Student: Which surface of the target does this nanobody cover?

Tutor: A mostly helical patch, rich in arginine and lysine, with a few leucines and glutamates. The target is a RelE/StbE family type II toxin, an mRNA interferase, from a Candidatus Levybacteria bacterium.

Student: I have these sequences.

Target: MNQRRKDEFEIVLPSSGKGKRELELLHRRRKRQVEKALSKLRNNPTDYTVKGIEKINEHNLGEYTIRVSKGDRIYYDVDRKNKRVLLLRAGKHDLYRLL

Starting nanobody: QVQLVESGGGLVQAGGSLRLSCAASGNLALANNMGWYRQTPGSQRELVATIEVLFGKFAGNTNYVDSVKGRFTISGDNAKNTVYLQMSSLKPEDTAVYYCNLQEGDEDDGETYNYWGQGTQVTVSS

Predicted structure:
């Protein structure tokens, strides 16, 4: 059973597509680092005082990114109304520069 | 911390079936896989079956030792954090203590930590 505290954001994974595969591969490879990053997002996904969170506003990647490791990031949108973090993509630090 | 509670063992005649259950009382977020091992006196623990865990949920990837393929099925129930081993066409050589296992860690790290249940006896009589 997946329960979160009432004051936390819910993490929502993509149900299909490239982003789902990217997130699964990254989670396998960097499980502890990914879960640490997700914990930060559950607490406050738009807190710029959190090292590694940046606003990017890329239509194909999302509104924000969070650093998972030196070379890896997760890209996401924030639904403040419903307190959800919508994970979209995962990959190299420079992914948004290549689009 | 994760604790594992097995159930479902017992005595069964050859050709029979049993279903083992293992409930995890904790967060599966760091789990790589859960599964079953078995051991007979004087031998090392042998892998029986595993199911992958991703993002704290049972994934579709499973693995079996050759001697149980086609007879045993591993599955998971995300709502109960429980893994099952459906054992069919049981043979006397399947007699063993069956242990539930949860492995934590990363593929790239090479470092893993294992949680074990206390074991449940399965005895298959001829």
């Amino acid at each position: 059973m997946n329960q979160r505290r009432k004051d936390e954001f819910e993490i929502v994974l993509p149900s299909s597509g490239k982003g789902k595969r990217e997130l699964e591969l990254l989670h396998r490879r960097r499980k502890r680092q990914v879960e640490k990053a997700l914990s930060k997002l559950r607490n406050n996904p738009t807190d710029y005082t959190v090292k590694g969170i940046e606003k990017i506003n890329e239509h194909n990647l999302g509104e924000y990114t969070i650093r998972v490791s030196k070379g890896d990031r997760i890209y996401y949108d924030v639904d403040r109304k419903n307190k959800r973090v919508l994970l979209l993509r995962a990959g190299k630090h420079d992914l948004y520069r290549l689009l | 911390q994760v604790q594992l509670v097995e159930s479902g063992g017992g005595l069964v005649q050859a050709g029979g079936s049993l279903r083992l259950s293992c409930a995890a009382s904790g967060n599966l977020a760091l789990a790589n896989n859960m599964g079953w091992y078995r051991q007979t006196p004087g031998s090392q623990r042998e892998l029986v079956a595993t199911i992958e865990v991703l993002f704290g949920k049972f994934a579709g990837n499973t693995n079996y030792v050759d001697s149980v393929k086609g007879r045993f099925t591993i599955s998971g129930d995300n709502a109960k954090n429980t893994v099952y081993l459906q054992m069919s066409s049981l043979k006397p050589e399947d007699t063993a203590v069956y242990y539930c296992n949860l492995q934590e860690g990363d593929e790239d790290d090479g470092e893993t930590y294992n949680y074990w249940g206390q074991g449940t006896q399965v005895t298959v009589s001829s």

How are the mutants compared?

Tutor: Each is compared with the template, the best design so far. All structures and binding outcomes here come from computation, not laboratory measurement. Residues are numbered sequentially along each chain, without an antibody numbering scheme.

Student: What does p.Glu104Lys do in the binder's CDR3?

Tutor: Predicted affinity decreases. Glu104 has no steady target contact, yet with lysine no reliable binding pose emerges. Reversing the charge near such a positive surface may cause repulsion.

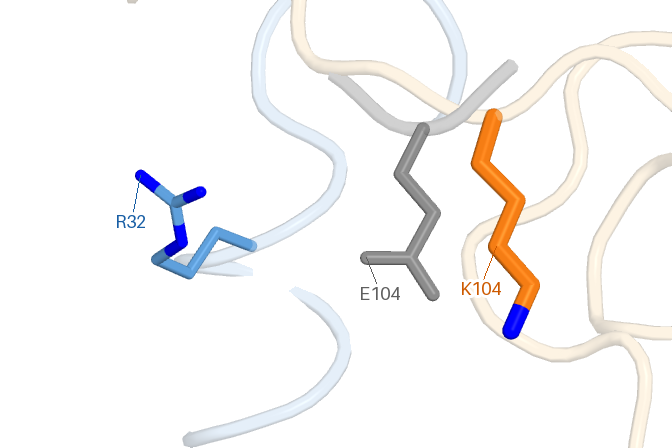
The p.Glu104Lys site with target Arg32, showing the old side chain in gray, the new one in orange and the target in blue. Each close-up shows one of several predicted models, with close polar atoms joined by dashes; a bond that most other predictions lack is treated as absent in the text.

Student: And p.Leu54Asp, in CDR2?

Tutor: It is computed to be strongly unfavorable. Leu54 rests against target Glu24 and Arg28, and the mutant cannot be placed confidently. Aspartate probably gives up nonpolar contact with the stems of those side chains while bringing a negative charge near Glu24.

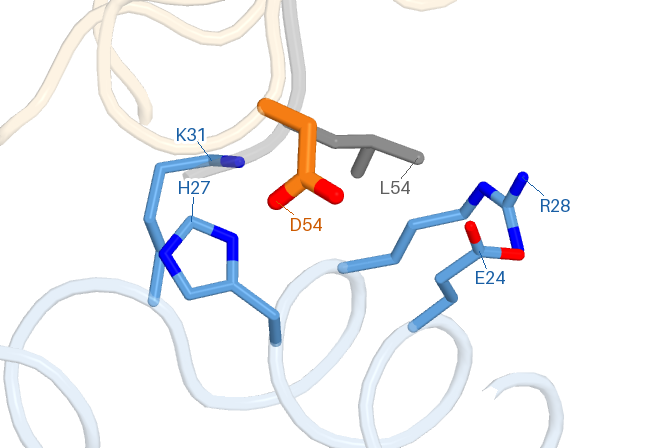
The p.Leu54Asp change with target Glu24, His27, Arg28 and Lys31.

Student: What about p.Leu30Trp in CDR1?

Tutor: Predicted affinity goes down. Binder Leu30 nestles among target Lys31, Arg32 and Glu35. Tryptophan leaves the pose uncertain, perhaps because its double ring is too bulky for that space.

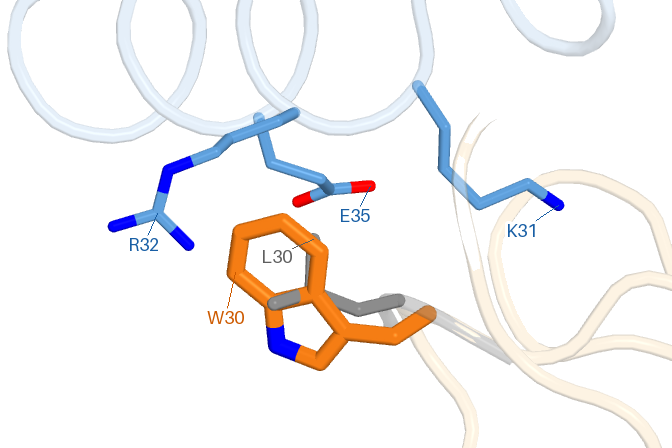
The p.Leu30Trp change with target Lys31, Arg32 and Glu35.

Student: How does p.Phe55Leu fare?

Tutor: It is computed to be unfavorable. Phe55 in CDR2 contacts target Leu13, Leu23, Glu24, His27 and Leu38, and hydrogen-bonds to His27 through the backbone. Leucine gives no dependable pose; it may be too small to fill this largely hydrophobic pocket.

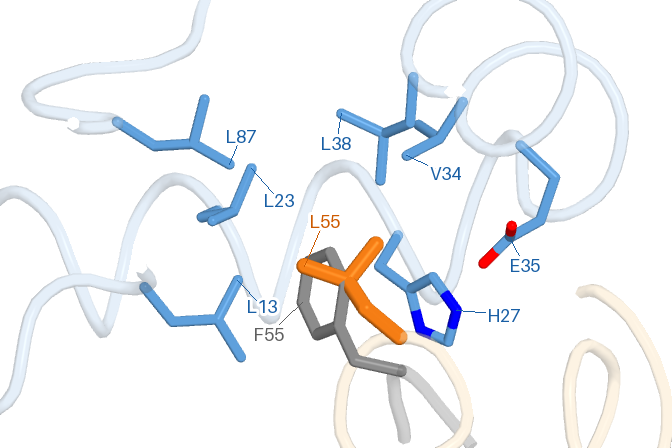
The p.Phe55Leu change with target residues including Leu13, Leu23, His27 and Leu38.

Student: And p.Phe55Trp?

Tutor: Predicted affinity is essentially unchanged. Tryptophan still touches target Leu13, Leu23, His27 and Leu38 and adds Val34, but loses Glu24 and the hydrogen bond. Binder Asp106 also gains packing against target Arg32. The pocket seems to accept either aromatic ring, and the template keeps Phe55.

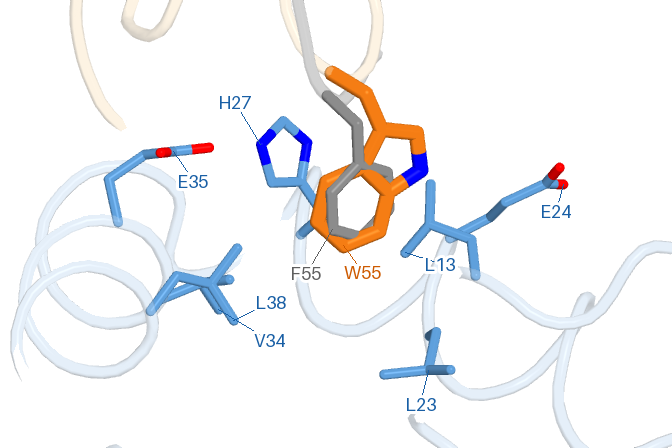
The p.Phe55Trp change with target residues including Leu13, Leu23, His27, Val34 and Leu38.

Student: What happens with p.Ala29Arg in CDR1?

Tutor: The change is computed to be favorable, and this mutant becomes the template. Alanine touches only target Glu35, while arginine also reaches target Arg42. The added contact may outweigh the closeness of two positive charges. No salt bridge with Glu35 appears.

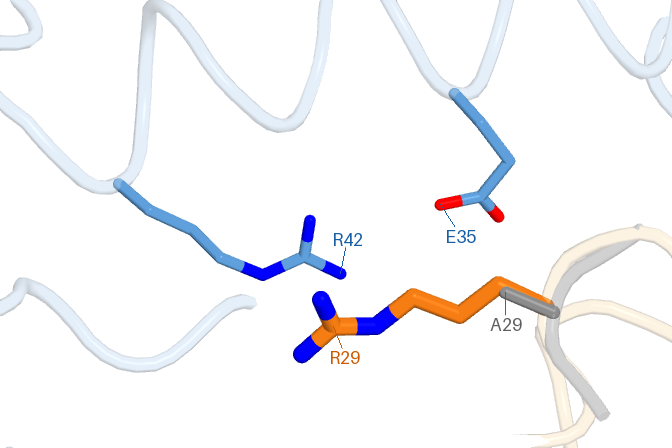
The p.Ala29Arg change with target Glu35 and Arg42.

Student: What if that position then takes p.Arg29Ser?

Tutor: Predicted affinity decreases, so arginine stays. Serine, like alanine, touches target Glu35 but falls short of Arg42, which suggests that reach matters here.

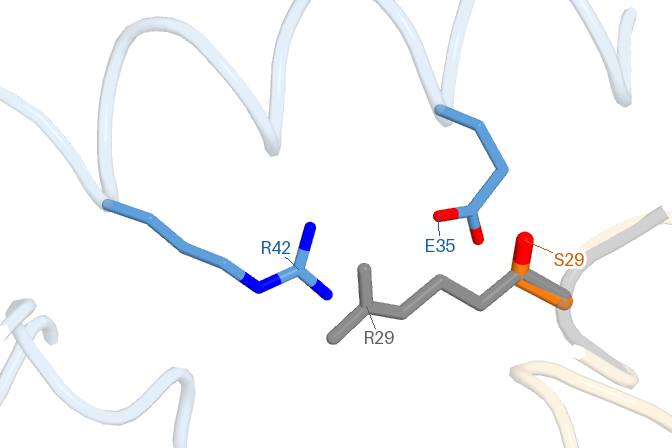
The p.Arg29Ser change with target Glu35 and Arg42.

Student: What about p.Asn32Trp, further along CDR1?

Tutor: Predicted affinity drops sharply. Binder Asn32 only grazes target Lys31, so lost contacts hardly explain why the mutant has no settled pose. Tryptophan might crowd the interface or reshape the loop.

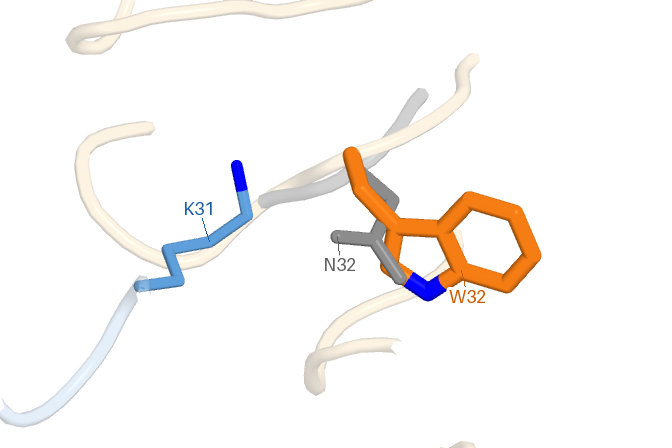
The p.Asn32Trp change with target Lys31.

Student: And p.Ala31Asp next door?

Tutor: It is computed to be very unfavorable. Binder Ala31 makes a backbone hydrogen bond with target Lys31, and with aspartate the pose becomes unreliable. The charge looks complementary, but this close approach may leave room for only a small side chain.

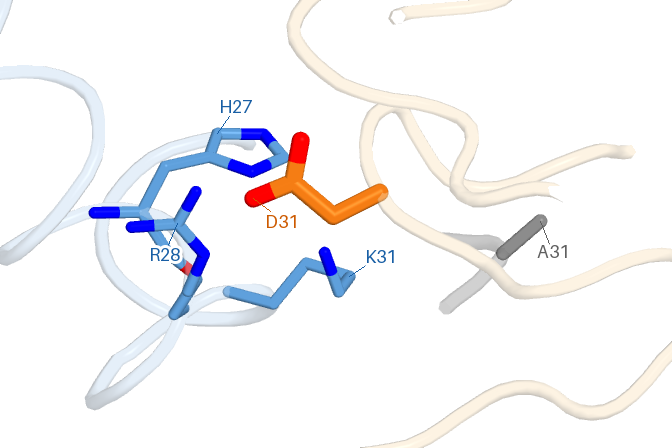
The p.Ala31Asp change with target His27, Arg28 and Lys31.

Student: How does p.Leu30Ile/p.Met34Ile/p.Asp108Leu compare?

Tutor: Predicted affinity increases, and all three changes enter the template. Binder Ile30 touches target Lys31, Arg32 and Glu35, whereas leucine in the preceding template touches only the last two. Binder position 34 has no steady target contact either way. In CDR3, Leu108 gives up aspartate's salt bridge with target Arg30, but lies against target Arg29 and Arg30 and forms a backbone-to-backbone hydrogen bond with that Arg29.

Elsewhere, binder Val53 gains a backbone hydrogen bond with target Lys31, and Asp106 gains contact with target Arg30 and a hydrogen bond to the backbone of Arg32. The loops may sit more snugly, but no single change can take the credit.

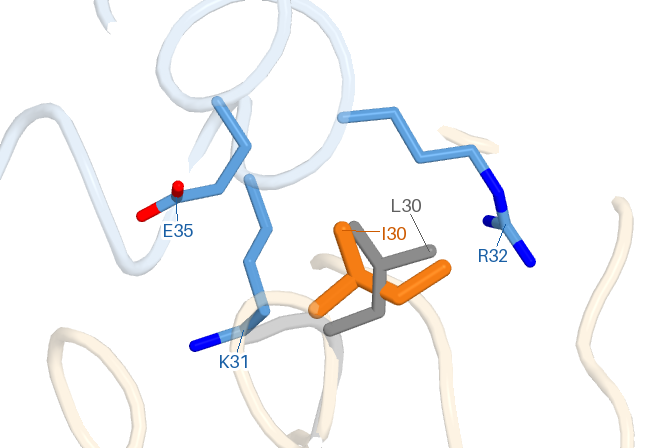
The p.Leu30Ile change with target Lys31, Arg32 and Glu35.

Student: What does p.Gly105Asn do in CDR3?

Tutor: Predicted affinity falls steeply. Glycine just brushes target Lys31 and Arg32, and asparagine only Arg32. The larger losses are nearby: binder Asp106 leaves target Arg29, and Glu107 and Leu108 lose their backbone hydrogen bonds with target Arg28 and Arg29, respectively. Glycine probably permits a bend that lines these residues up.

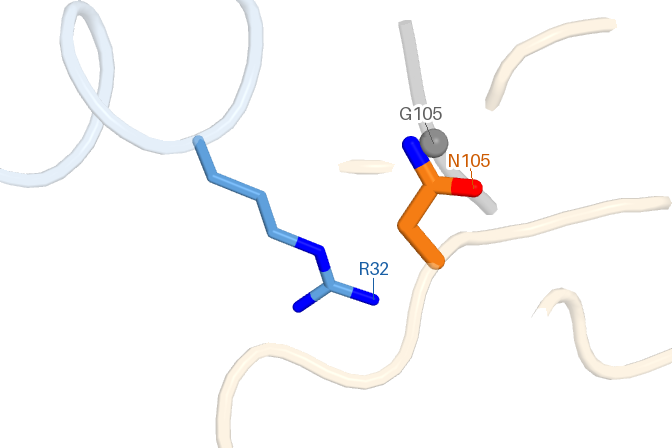
The p.Gly105Asn change with target Arg32.

Student: And p.Ala31Lys/p.Leu108Trp/p.Asp109Tyr?

Tutor: That combination is computed to be highly unfavorable, and no convincing pose remains. In the template, binder Ala31 and Leu108 make backbone hydrogen bonds with target Lys31 and Arg29, and Asp109 forms a salt bridge with target Arg32. Added bulk and a more positive charge could both hurt, but their effects cannot be separated.

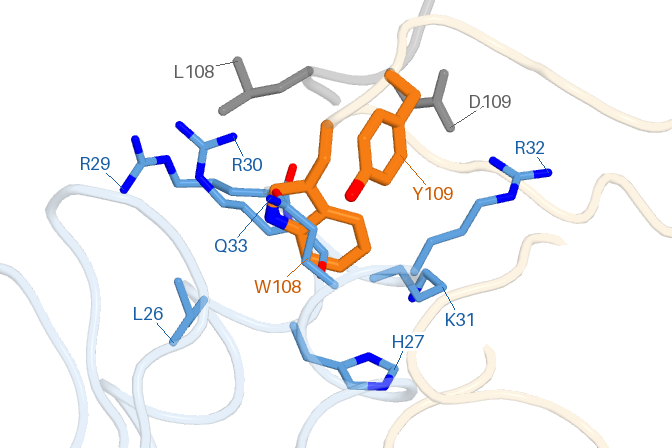
The p.Leu108Trp and p.Asp109Tyr changes with target residues including Arg29, Arg30, Lys31 and Arg32.

Student: What about p.Ile30Trp/p.Asp106Tyr/p.Leu108Trp?

Tutor: Predicted affinity decreases greatly. Three large rings replace closely fitted residues, leaving the pose unresolved. Binder Asp106 lies against target Arg29, Arg30 and Lys31 and hydrogen-bonds to the backbone of Lys31 and Arg32, an arrangement tyrosine is unlikely to copy. Tryptophan at binder position 30 is also unfavorable alone in the starting design, so the blame may be shared.

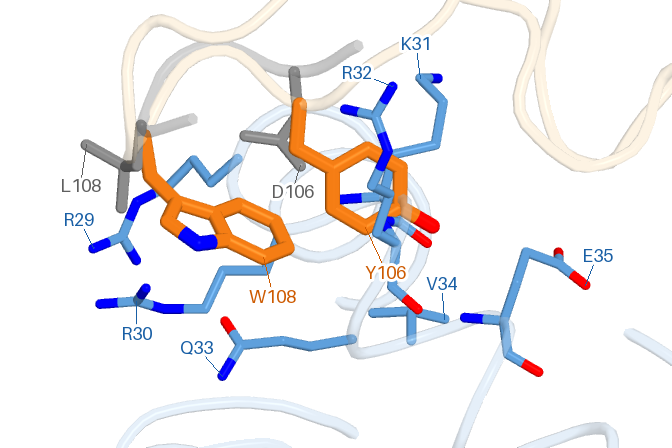
The p.Asp106Tyr and p.Leu108Trp changes with target Arg29 through Glu35.

Student: How does p.Glu111Ile in CDR3 turn out?

Tutor: It is computed to be favorable and is carried into the template. Glu111 has a backbone hydrogen bond with target Arg32, while isoleucine makes no lasting target contact. Binder Ala31 also loses its hydrogen bond with target Lys31, and Leu108 its packing against target Arg29. The contacts do not explain this gain.

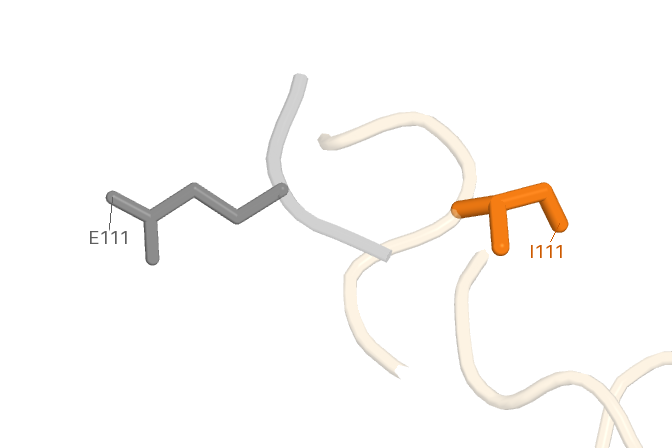
The p.Glu111Ile change, with no target residue close enough to be drawn.

Student: And p.Leu54Arg/p.Asp106Glu/p.Leu108Ile?

Tutor: Predicted affinity drops a long way, and the binder's placement becomes uncertain. The changes alter Leu54 against target Glu24 and Arg28, lengthen the closely fitted Asp106, and add a branch beside Leu108's backbone bond with target Arg29. This mutant alone cannot tell us which matters.

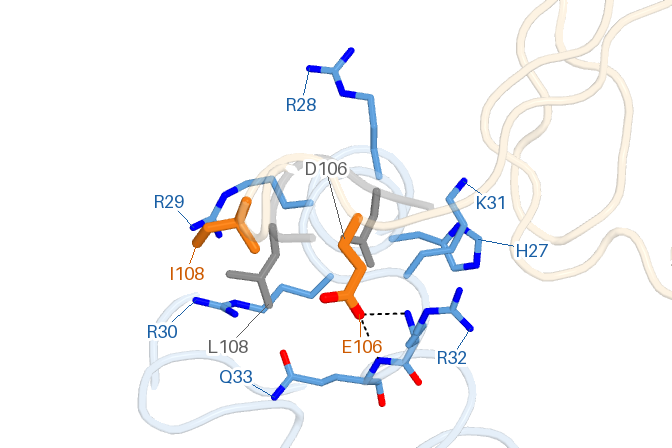
The p.Asp106Glu and p.Leu108Ile changes with target His27 through Gln33.

Student: What does p.Leu54Arg do by itself?

Tutor: Alone, it is computed to be strongly unfavorable, again without a trustworthy pose. It could therefore account for the previous result, leaving the other two changes unjudged. Since aspartate also fares badly, the site between target Glu24 and Arg28 seems to prefer leucine's nonpolar shape to either charge.

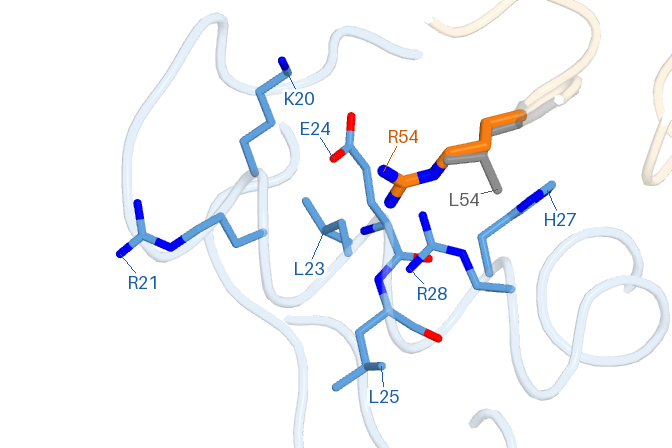
The p.Leu54Arg change with target residues including Glu24, His27 and Arg28.

Student: What about p.Ile30Phe?

Tutor: There is a large decrease in predicted affinity. Binder Ile30 fits among target Lys31, Arg32 and Glu35, while phenylalanine yields no clear pose. Together with tryptophan, this suggests a niche that takes branched aliphatic side chains but not aromatic rings.

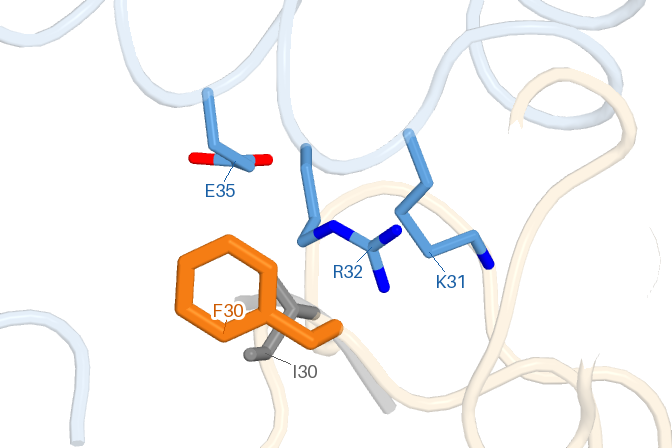
The p.Ile30Phe change with target Lys31, Arg32 and Glu35.

Student: And p.Leu54Ile/p.Gly105Ser/p.Glu107Asp?

Tutor: Together they are computed to be very unfavorable. Binder Ile54 keeps target Glu24 but loses Arg28, and Ser105 lacks glycine's faint touch on target Lys31. Glu107 lies along target Arg28 and Arg29, with a backbone-to-backbone bond to Arg28; Asp107 instead touches target Arg30 and Arg32 and hydrogen-bonds to Gln33 and the backbone of Lys31 and Arg32.

Binder Asp106 trades target Arg29 and Arg30 for Arg32, and binder Arg29 loses target Arg42. Binder Ala31 regains its hydrogen bond and Phe55 reaches target Val34, evidently without compensating. CDR3 appears to slip out of register, though no one change is isolated as the cause.

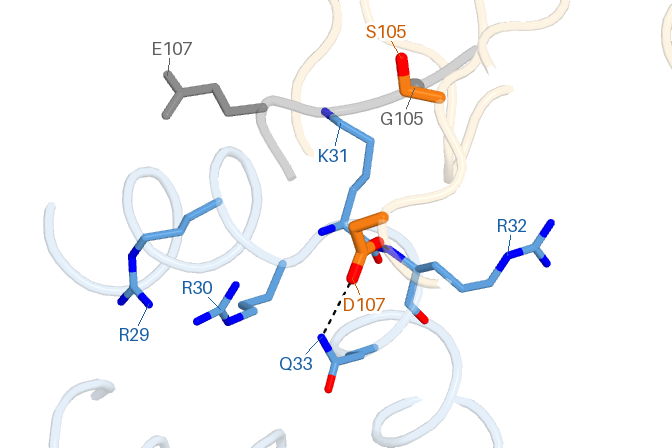
The p.Glu107Asp and p.Gly105Ser changes with target Arg29 through Gln33.

Student: How does p.Leu54Tyr fare?

Tutor: Predicted affinity decreases sharply. Leucine's fit against target Glu24 and Arg28 gives way to an uncertain pose. Tyrosine is uncharged, so size and shape probably matter here too.

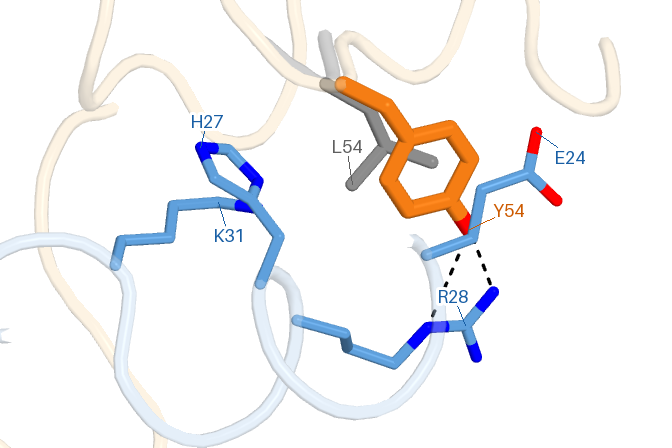
The p.Leu54Tyr change with target Glu24, His27, Arg28 and Lys31.

Student: Which design is best overall?

Tutor: The one carrying p.Ala29Arg/p.Leu30Ile/p.Met34Ile/p.Asp108Leu/p.Glu111Ile. Its predicted affinity is far higher than the starting design's, although the modelled interface is only moderately confident.

Final nanobody: QVQLVESGGGLVQAGGSLRLSCAASGNLRIANNIGWYRQTPGSQRELVATIEVLFGKFAGNTNYVDSVKGRFTISGDNAKNTVYLQMSSLKPEDTAVYYCNLQEGDELDGITYNYWGQGTQVTVSS

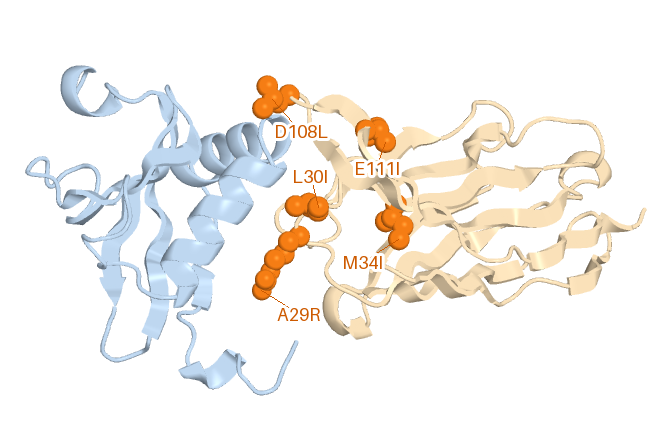
The whole final complex, with the target pale blue, the binder pale orange and side chains that differ from the start as orange spheres.

Student: So what does this target want from a binder?

Tutor: The predictions favor an aromatic ring at binder position 55, in the pocket lined by target Leu13, Leu23, His27 and Leu38, and leucine at 54, against target Glu24 and Arg28. In CDR1, they favor a long arginine at 29 reaching target Arg42, isoleucine or leucine at 30, and the compact Ala31 and Asn32.

In CDR3, they favor Gly105, apparently so that Asp106, Glu107 and Leu108 can hydrogen-bond to the target's backbone between Arg28 and Arg32. Acidic partners suit the target's arginines: in the final model, binder Glu52 pairs with Arg28 and Glu104 with Arg32. Yet not every acid is needed, since the best design gives up those at binder positions 108 and 111.

The changes to avoid are aromatic rings at binder position 30, tryptophan at 32, aspartate at 31, charges or tyrosine at 54, leucine at 55, lysine at 104 and probably any replacement of Gly105. On this charged surface, the predictions appear to reward fit at least as much as opposite charge.